Biochemist: One glutamate on a helix of the target has several residues of the starting nanobody gathered around it. The target is a family 2 glycosyl transferase from Sphingobacteriaceae.

Its sequence is: MTAIKISIITVCYNAGATIERCIQSVVNQQHPGLEYIVIDGGSTDHTLPIINKYRQYITRFISEPDGGIYQAINKGLELATGDVIGILNADDQFAAGDILKQVGNAFVTQHCDVVYGDIDFVNADGRVTRRWRSGGYRHGAFNRGWMPPHPSFYALKKLYDNFGPYSNNYGTAADYELMLRFIHTHQSSVYYLPRVMVCMQIGGASNGNLKKRILAWKNDYRAMKTHGILWPALVLIIKPLRKLKQYLS

The starting nanobody is: QVQLVESGGGMVQPGGSLRLSCAASGFTISDSFMHWVRRAPGKGPEWVSTIFPKSGATSYADSVEGRFTISRDNAKNTLYLQMNSLKPEDTALYYCAKDRIYDGGESSGYWGQGTQVTVSS

The predicted pose of the binder on its target:
């Protein structure tokens, strides 16, 4: 069986502490149809020397100043030639060696536009402290505060061609807006892969600045209104509350 | 041999306009991400704008959005930056830059010598 072509886009900026395990987890997939694209935002730490150690496994590599994470992802989308697009950020890693195989098989067998799954959050000791178990999708789930984990989100390249790349208008909510646009607004077909696909390592320092949280909520709300969420103010409350059960498993 | 030659800089009053040009040789600009980057006195380099190779999509730093427009003329192999409503904080040495794609362990030329833009009364 011919392997489906999957483009993995890793974006990084001063990621010297994490980029090596990220790249190793991609290489260890050993997916015959892998196109690995790495977009570096002009790192000044040890990120570039580390990437160069794995250069033979990287199909396209760019290192230059950029306008931030989503603009970097959009550079990767411009270069991508795979049938399927996945994003793996520089501080994340695949949870197992067969994730791309299972994602590719899902696209072939389910004839879907989108595949998503589950993620685990791990602390510095390697313990799972938070579990995002997404469950199957039913139309209208976004009206009830549901969203899939972006690190698990895989979509056909044609969806990006038809419905557009990541928007610059939503700040840190650009990933939420894109998934809302593809799944809720455009009603792309989705398949839930009941697998932990990505392990996210929790950093030591909180990024919970109040100003940043308010901006994130404002951007989520704007995305909800743009895409016709029925009760955006209510969903804005429900969405974070649904995440509380991620800590109870 | 990649060469990038910027021109069109100069002195202008606040609210004025300038158009920067970047003549490229040794490669086709429509095959590359092309950028404008600036370096203000006492500061490090700051990304200003990018134009994408295939789609022609453009993006801008927040500080210049709505005032600057990146464009290219593929027949002349030339990149442009139209700068309107200029402010004193736009004073900088402006560089045209080609993407640095590593696809064989080699890299092409990266940027030109720059053209100075000074915005003052």
């Amino acid at each position: 069986m011919t392997a489906i072509k999957i483009s993995i886009i890793t974006v990084c900026y001063n990621a010297g502490a994490t980029i090596e395990r990220c790249i190793q987890s991609v290489v260890n997939q050993q997916h015959p149809g892998l196109e690995y694209i790495v977009i570096d935002g002009g790192s000044t730490d040890h990120t570039l020397p580390i990437i160069n150690k794995y250069r033979q496994y990287i199909t396209r590599f760019i290192s230059e100043p950029d306008g931030g994470i989503y603009q970097a992802i959009n550079k990767g989308l411009e270069l991508a030639t795979g049938d399927v697009i996945g994003i793996l950020n520089a501080d994340d890693q695949f949870a197992a060696g067969d994730i791309l195989k299972q994602v590719g098989n899902a696209f072939v067998t389910q004839h879907c536009d989108v595949v998503y799954g589950d993620i685990d959050f791990v602390n510095a000791d390697g313990r799972v402290t938070r579990r995002w178990r997404s469950g199957g999708y039913r139309h209208g789930a976004f009206n009830r505060g549901w969203m899939p984990p972006h690190p698990s989100f895989y979509a056909l390249k044609k969806l990006y061609d038809n419905f557009g790349p990541y928007s610059n208008n939503y700040g840190t909510a650009a990933d939420y807006e894109l998934m809302l646009r593809f799944i809720h607004t455009h009603q792309s077909s989705v398949y839930y892969l009941p697998r932990v696909m990505v392990c996210m390592q929790i950093g030591g320092a909180s990024n919970g600045n109040l100003k940043k949280r308010i901006l994130a909520w404002k951007n989520d709300y704007r995305a909800m209104k743009t895409h016709g969420i029925l009760w955006p103010a209510l969903v804005l409350i429900i969405k974070p509350l649904r995440k509380l059960k991620q800590y109870l498993s | 041999q990649v060469q990038l030659v910027e021109s069109g800089g100069g002195m202008v009053q606040p609210g004025g306009s300038l158009r920067l040009s970047c003549a490229a040789s040794g490669f086709t600009i429509s095959d590359s991400f092309m950028h404008w980057v600036r370096r203000a006195p006492g500061k490090g380099p700051e990304w200003v704008s990018t134009i994408f190779p295939k789609s022609g999509a453009t993006s801008y730093a927040d500080s210049v959005e709505g005032r600057f427009t990146i464009s290219r003329d593929n027949a002349k192999n030339t990149l442009y930056l139209q700068m309107n409503s200029l402010k004193p904080e736009d004073t900088a040495l402006y560089y045209c830059a080609k993407d640095r794609i590593y696809d064989g362990g080699e890299s092409s030329g990266y940027w030109g010598q720059g053209t100075q833009v000074t915005v003052s009364s």

With each chain numbered sequentially, not by an antibody scheme, how do they meet?

Structural biologist: Every structure and binding outcome here comes from a predictive model, not from measurement. That glutamate is target E78, touched by binder F33 in CDR1 and F52, P53, K54 and S55 in CDR2. Binder H35 and W47 meet the target loop around E64 and P65, while CDR3 lies against the strand carrying target F61 and I62.

Biochemist: What does S55T+I101E do?

Structural biologist: This mutant is predicted to bind better and becomes the reference, the design that later replacements build on and are compared with. In CDR3, I101 rests on target I62, whereas E101 forms salt bridges with target R55 and R60 and a hydrogen bond to the F61 backbone. Binder T55 keeps the serine's hydrogen bonds to target E78 and adds packing, while binder R100 loses a backbone hydrogen bond to target E64. Pairing an acid with the arginines plausibly helps, though neither replacement is isolated.

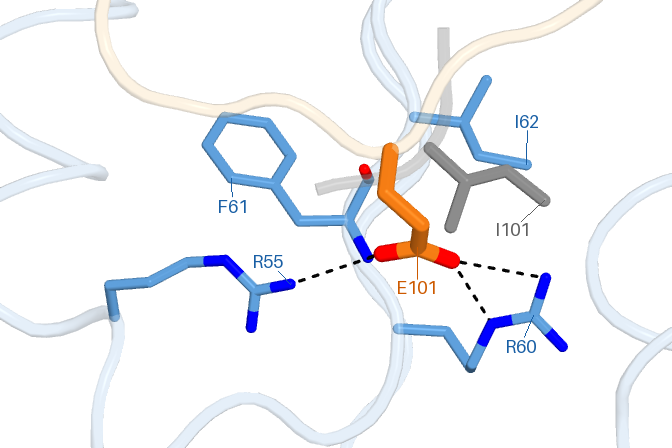
I101E beside target R55, R60, F61 and I62, with the old side chain gray, the new one orange and target residues blue. Each close-up shows one of several predicted models, with close polar atoms joined by dashes; the text goes by what most predictions agree on, which may be fewer bonds.

Biochemist: How about P53I?

Structural biologist: Predicted affinity falls sharply. The CDR2 proline sits against target E78, and with isoleucine the model cannot place the binder reliably. Proline restricts the backbone, so it may hold this loop in shape.

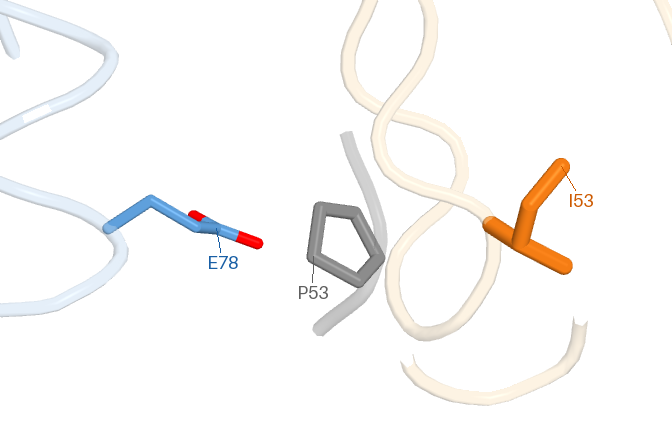
P53I laid onto the earlier design's pose, near target E78.

Biochemist: And S59M, also in CDR2?

Structural biologist: It ranks far worse. Serine only grazes target Q71 and N168. Methionine presses against Q71, but the binder shifts and its T50 loses a hydrogen bond to that glutamine. There seems to be too little room for a long side chain.

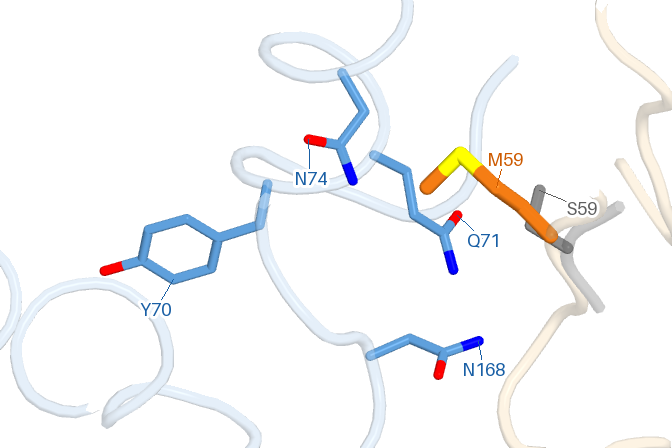
S59M with target Y70, Q71, N74 and N168.

Biochemist: What happens with Y102Q in CDR3?

Structural biologist: The mutant is much less likely to bind, by the model. Tyrosine lies against target L48, N52 and F61, and its backbone hydrogen-bonds to that of F61. Glutamine yields no dependable pose. It could make the same backbone bond, which suggests that the broad aromatic side chain matters.

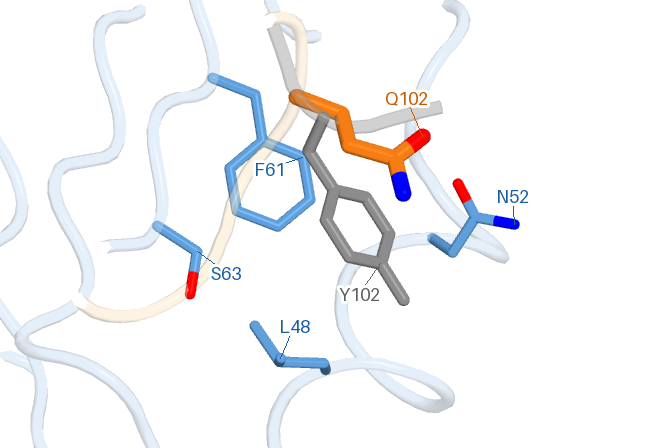
Y102Q overlaid on the earlier pose, with target L48, N52, F61 and S63.

Biochemist: What about F33D+R100I?

Structural biologist: That pair is expected to reduce affinity greatly, and the binder's placement becomes uncertain. Binder F33 nestles among target I62, K75, E78 and L79, while binder R100 only skims the strand. Aspartate would put a charge into a largely nonpolar contact beside E78, making it the likelier culprit.

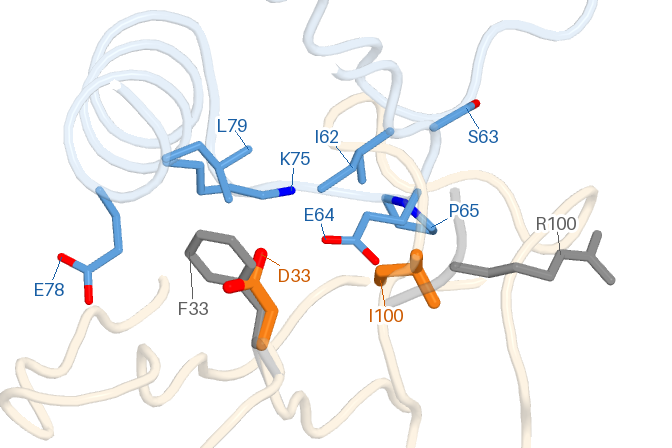
F33D+R100I on the earlier pose, with target residues including I62, K75, E78 and L79.

Biochemist: And F33V+H35D, both in CDR1?

Structural biologist: It is predicted to bind far worse, with no trustworthy arrangement of the complex. Valine would fill less space than the F33 ring. Binder H35 touches and hydrogen-bonds to target E64, which an aspartate could repel. Either loss might be responsible.

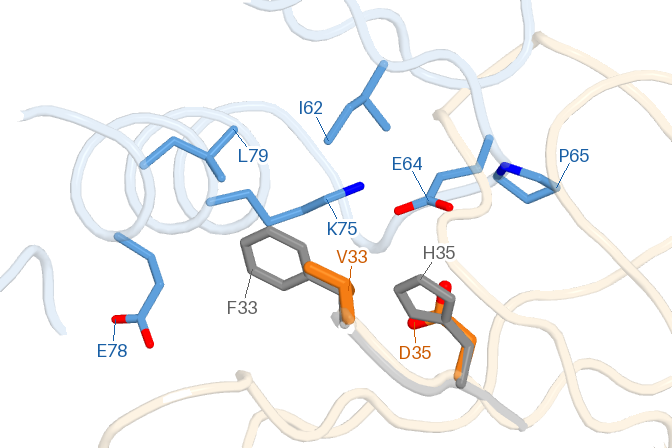
F33V+H35D on the earlier pose, near target I62, E64, K75, E78 and L79.

Biochemist: How does P53G+E101F fare?

Structural biologist: It ranks far worse, and the model settles on no convincing pose. Glycine may loosen CDR2 where proline meets target E78, and phenylalanine cannot reproduce the salt bridges from binder E101 to target R55 and R60.

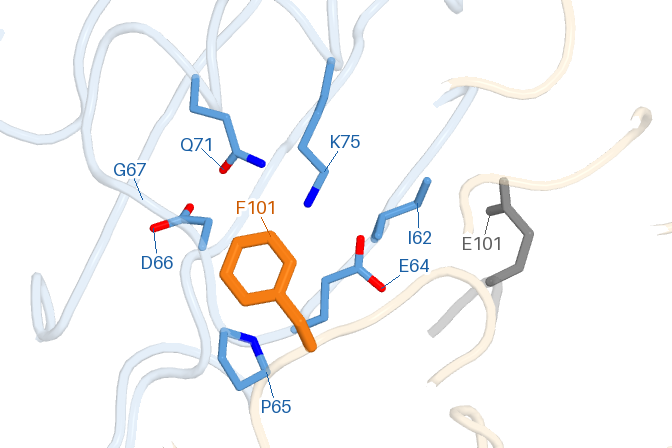
E101F on the earlier pose, with target residues including I62, E64, P65 and Q71.

Biochemist: What does T55S+A57L give?

Structural biologist: Predicted affinity rises, and this becomes the reference. Binder position 55 returns to serine, giving up some packing but keeping its hydrogen bonds to target E78. Nearby in CDR2, A57 has no steady contact, whereas leucine just reaches target N74 and P165. Such light contacts do not clearly explain the gain.

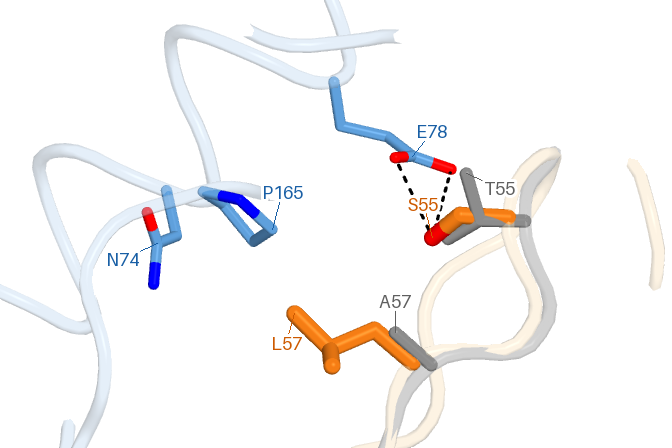
T55S+A57L with target N74, E78 and P165.

Biochemist: And D99S, in CDR3?

Structural biologist: It is expected to enhance affinity, and it joins the reference. Aspartate only brushes target I62 and E64, while serine hydrogen-bonds to E64. A small neutral donor probably suits that carboxylate better than another negative charge does.

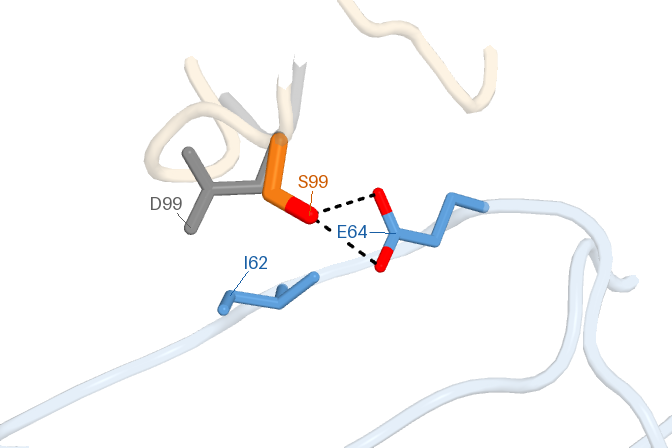
D99S with target I62 and E64.

Biochemist: What comes of S55G+L57T?

Structural biologist: Predicted affinity is about the same, so the reference stays. Binder positions 54 and 55 lose their hydrogen bonds to target E78, and position 57 no longer reaches target N74 and P165. The contacts do not explain why this costs so little, but those bonds appear dispensable in this combination.

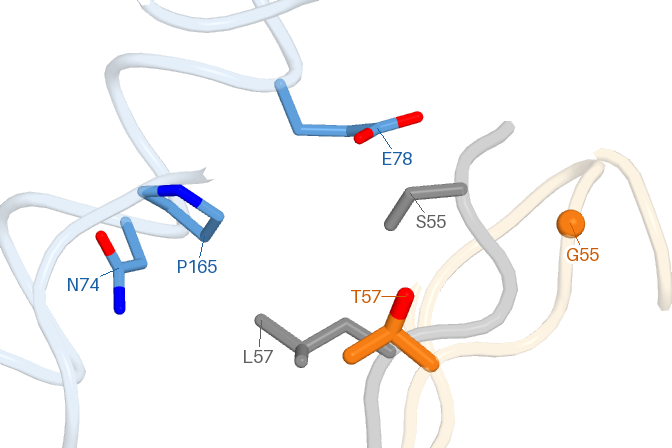
S55G+L57T with target N74, E78 and P165.

Biochemist: How about R100Q?

Structural biologist: It ranks about level and is not kept. Both side chains make only glancing contact with target F61 and I62, so the positive charge at this CDR3 position seems to contribute little.

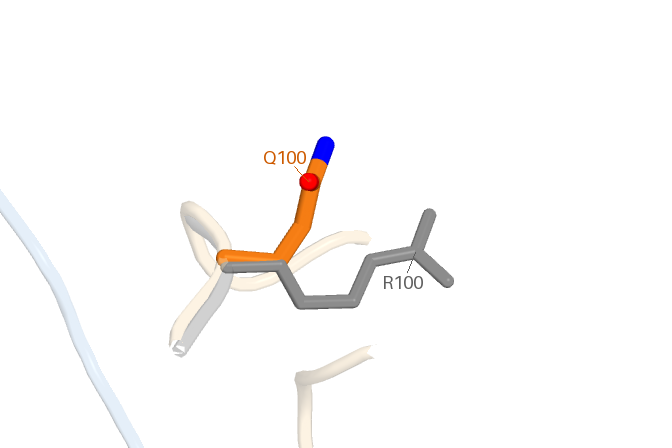
R100Q, with no target residue close enough to be drawn.

Biochemist: And E106D+S108D, further along CDR3?

Structural biologist: Predicted affinity falls steeply. In the reference, binder E106 lightly touches target L48, and binder S108 skims target S63 and E64. The mutant cannot be positioned with confidence. A new acid near E64 might be repelled, but these faint contacts leave the size of the loss unexplained.

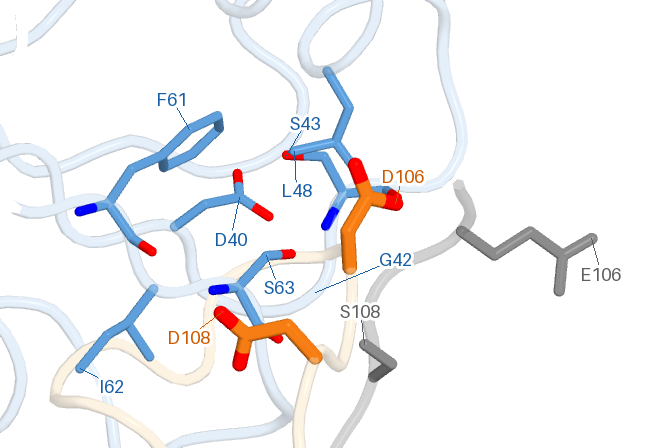
E106D+S108D on the earlier pose, with target residues including L48, F61, I62 and S63.

Biochemist: What does P53G+Y102D do?

Structural biologist: By the model, binding is far less likely, and no reliable complex emerges. The binder gives up both the proline against target E78 and the ring against target L48, N52 and F61. Each position also suffers when changed alone to another residue, so both may contribute.

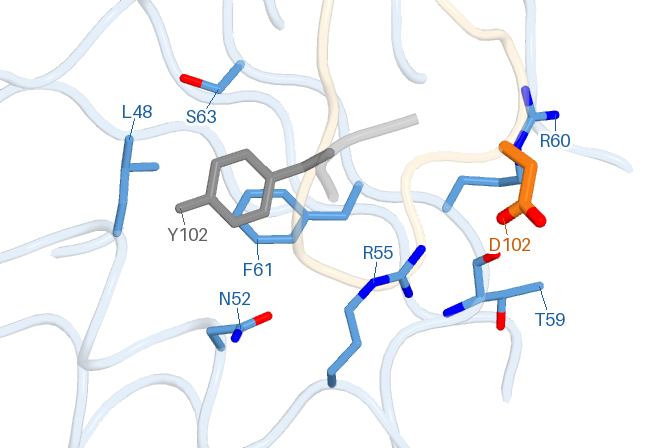
Y102D on the earlier pose, with target residues including L48, N52, R55 and F61.

Biochemist: What about L57K+S99L?

Structural biologist: This mutant is predicted to bind much worse. Lysine makes fuller contact with target P165 than leucine does. Binder L99 leans on target E64 without the serine's hydrogen bond, and binder F33 loses its contact with target I62. A bulky nonpolar group against a carboxylate is a plausible cause, though the lysine may share the blame.

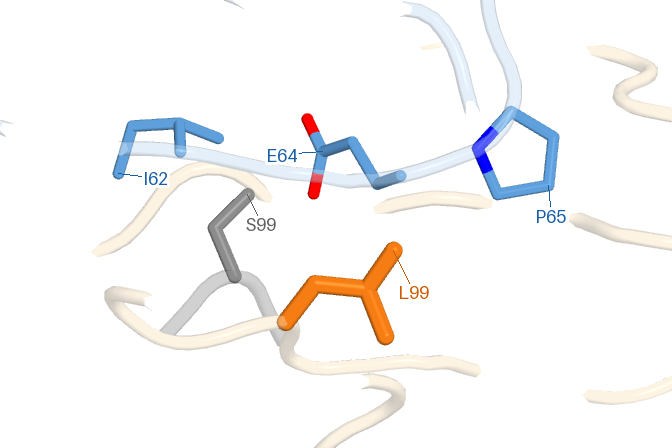
S99L with target I62, E64 and P65.

Biochemist: And S99N+S108H?

Structural biologist: It ranks worse. Binder N99 rests on target I62 instead of hydrogen-bonding to E64, and binder H108 loses the serine's slight contact with target S63 and E64. Polarity alone may be insufficient at position 99, although the two effects cannot be separated.

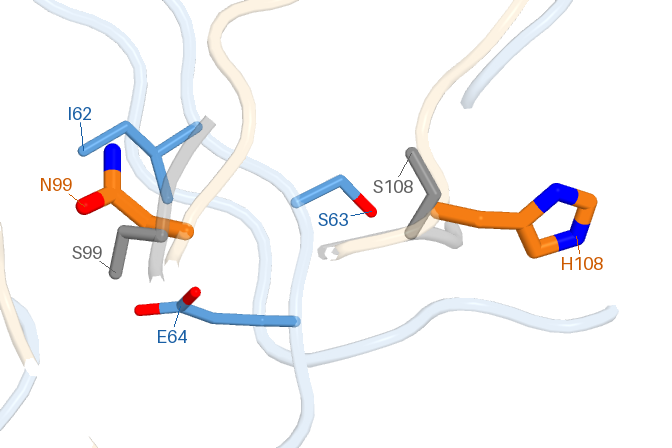
S99N+S108H with target I62, S63 and E64.

Biochemist: How does G104D fare?

Structural biologist: Expected affinity is essentially unchanged, and the reference stands. The CDR3 glycine scarcely meets target N52, while aspartate packs against it and forms a hydrogen bond. The cost of stripping water from the charge may offset that contact.

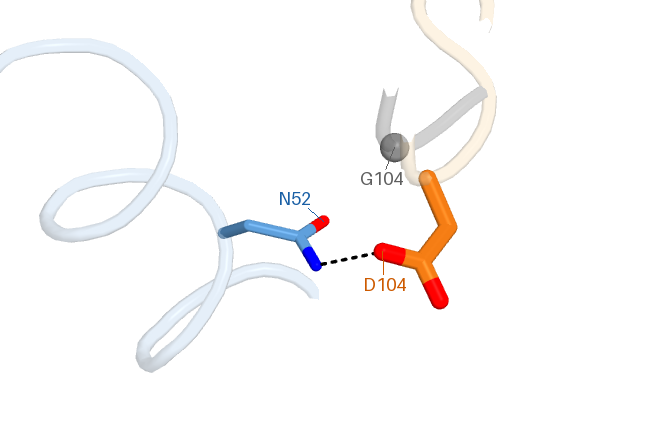
G104D with target N52.

Biochemist: Which design ranks best overall?

Structural biologist: The one carrying A57L+D99S+I101E. It is predicted to bind far better than the start, with a confidently modelled interface.

Its sequence is: QVQLVESGGGMVQPGGSLRLSCAASGFTISDSFMHWVRRAPGKGPEWVSTIFPKSGLTSYADSVEGRFTISRDNAKNTLYLQMNSLKPEDTALYYCAKSREYDGGESSGYWGQGTQVTVSS

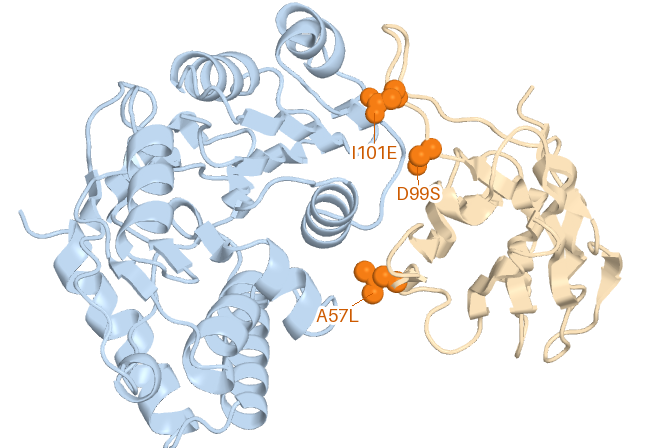
The whole final complex, with the target pale blue, the binder pale orange and side chains that differ from the start as orange spheres.

Biochemist: So what does this target want from a binder?

Structural biologist: The predictions favor aromatic rings at binder positions 33 and 102, one against target I62 and the E78 helix, the other against target L48, N52 and F61. They favor an acid at binder 101 facing target R55 and R60, and histidine at binder 35 plus a small donor such as serine at 99 for target E64. In CDR2 they prefer proline at 53 and a small residue at 59, with T50 bonded to target Q71. Binder W47 and F52 also pack in the interface, though no mutant tests them.

Binder positions 55, 100 and 104 appear more forgiving, and 57 takes leucine or, alongside G55, threonine. The predictions argue against removing the rings or the proline, adding bulk at binder 59 or 99, and bringing negative charge near target E64 or E78.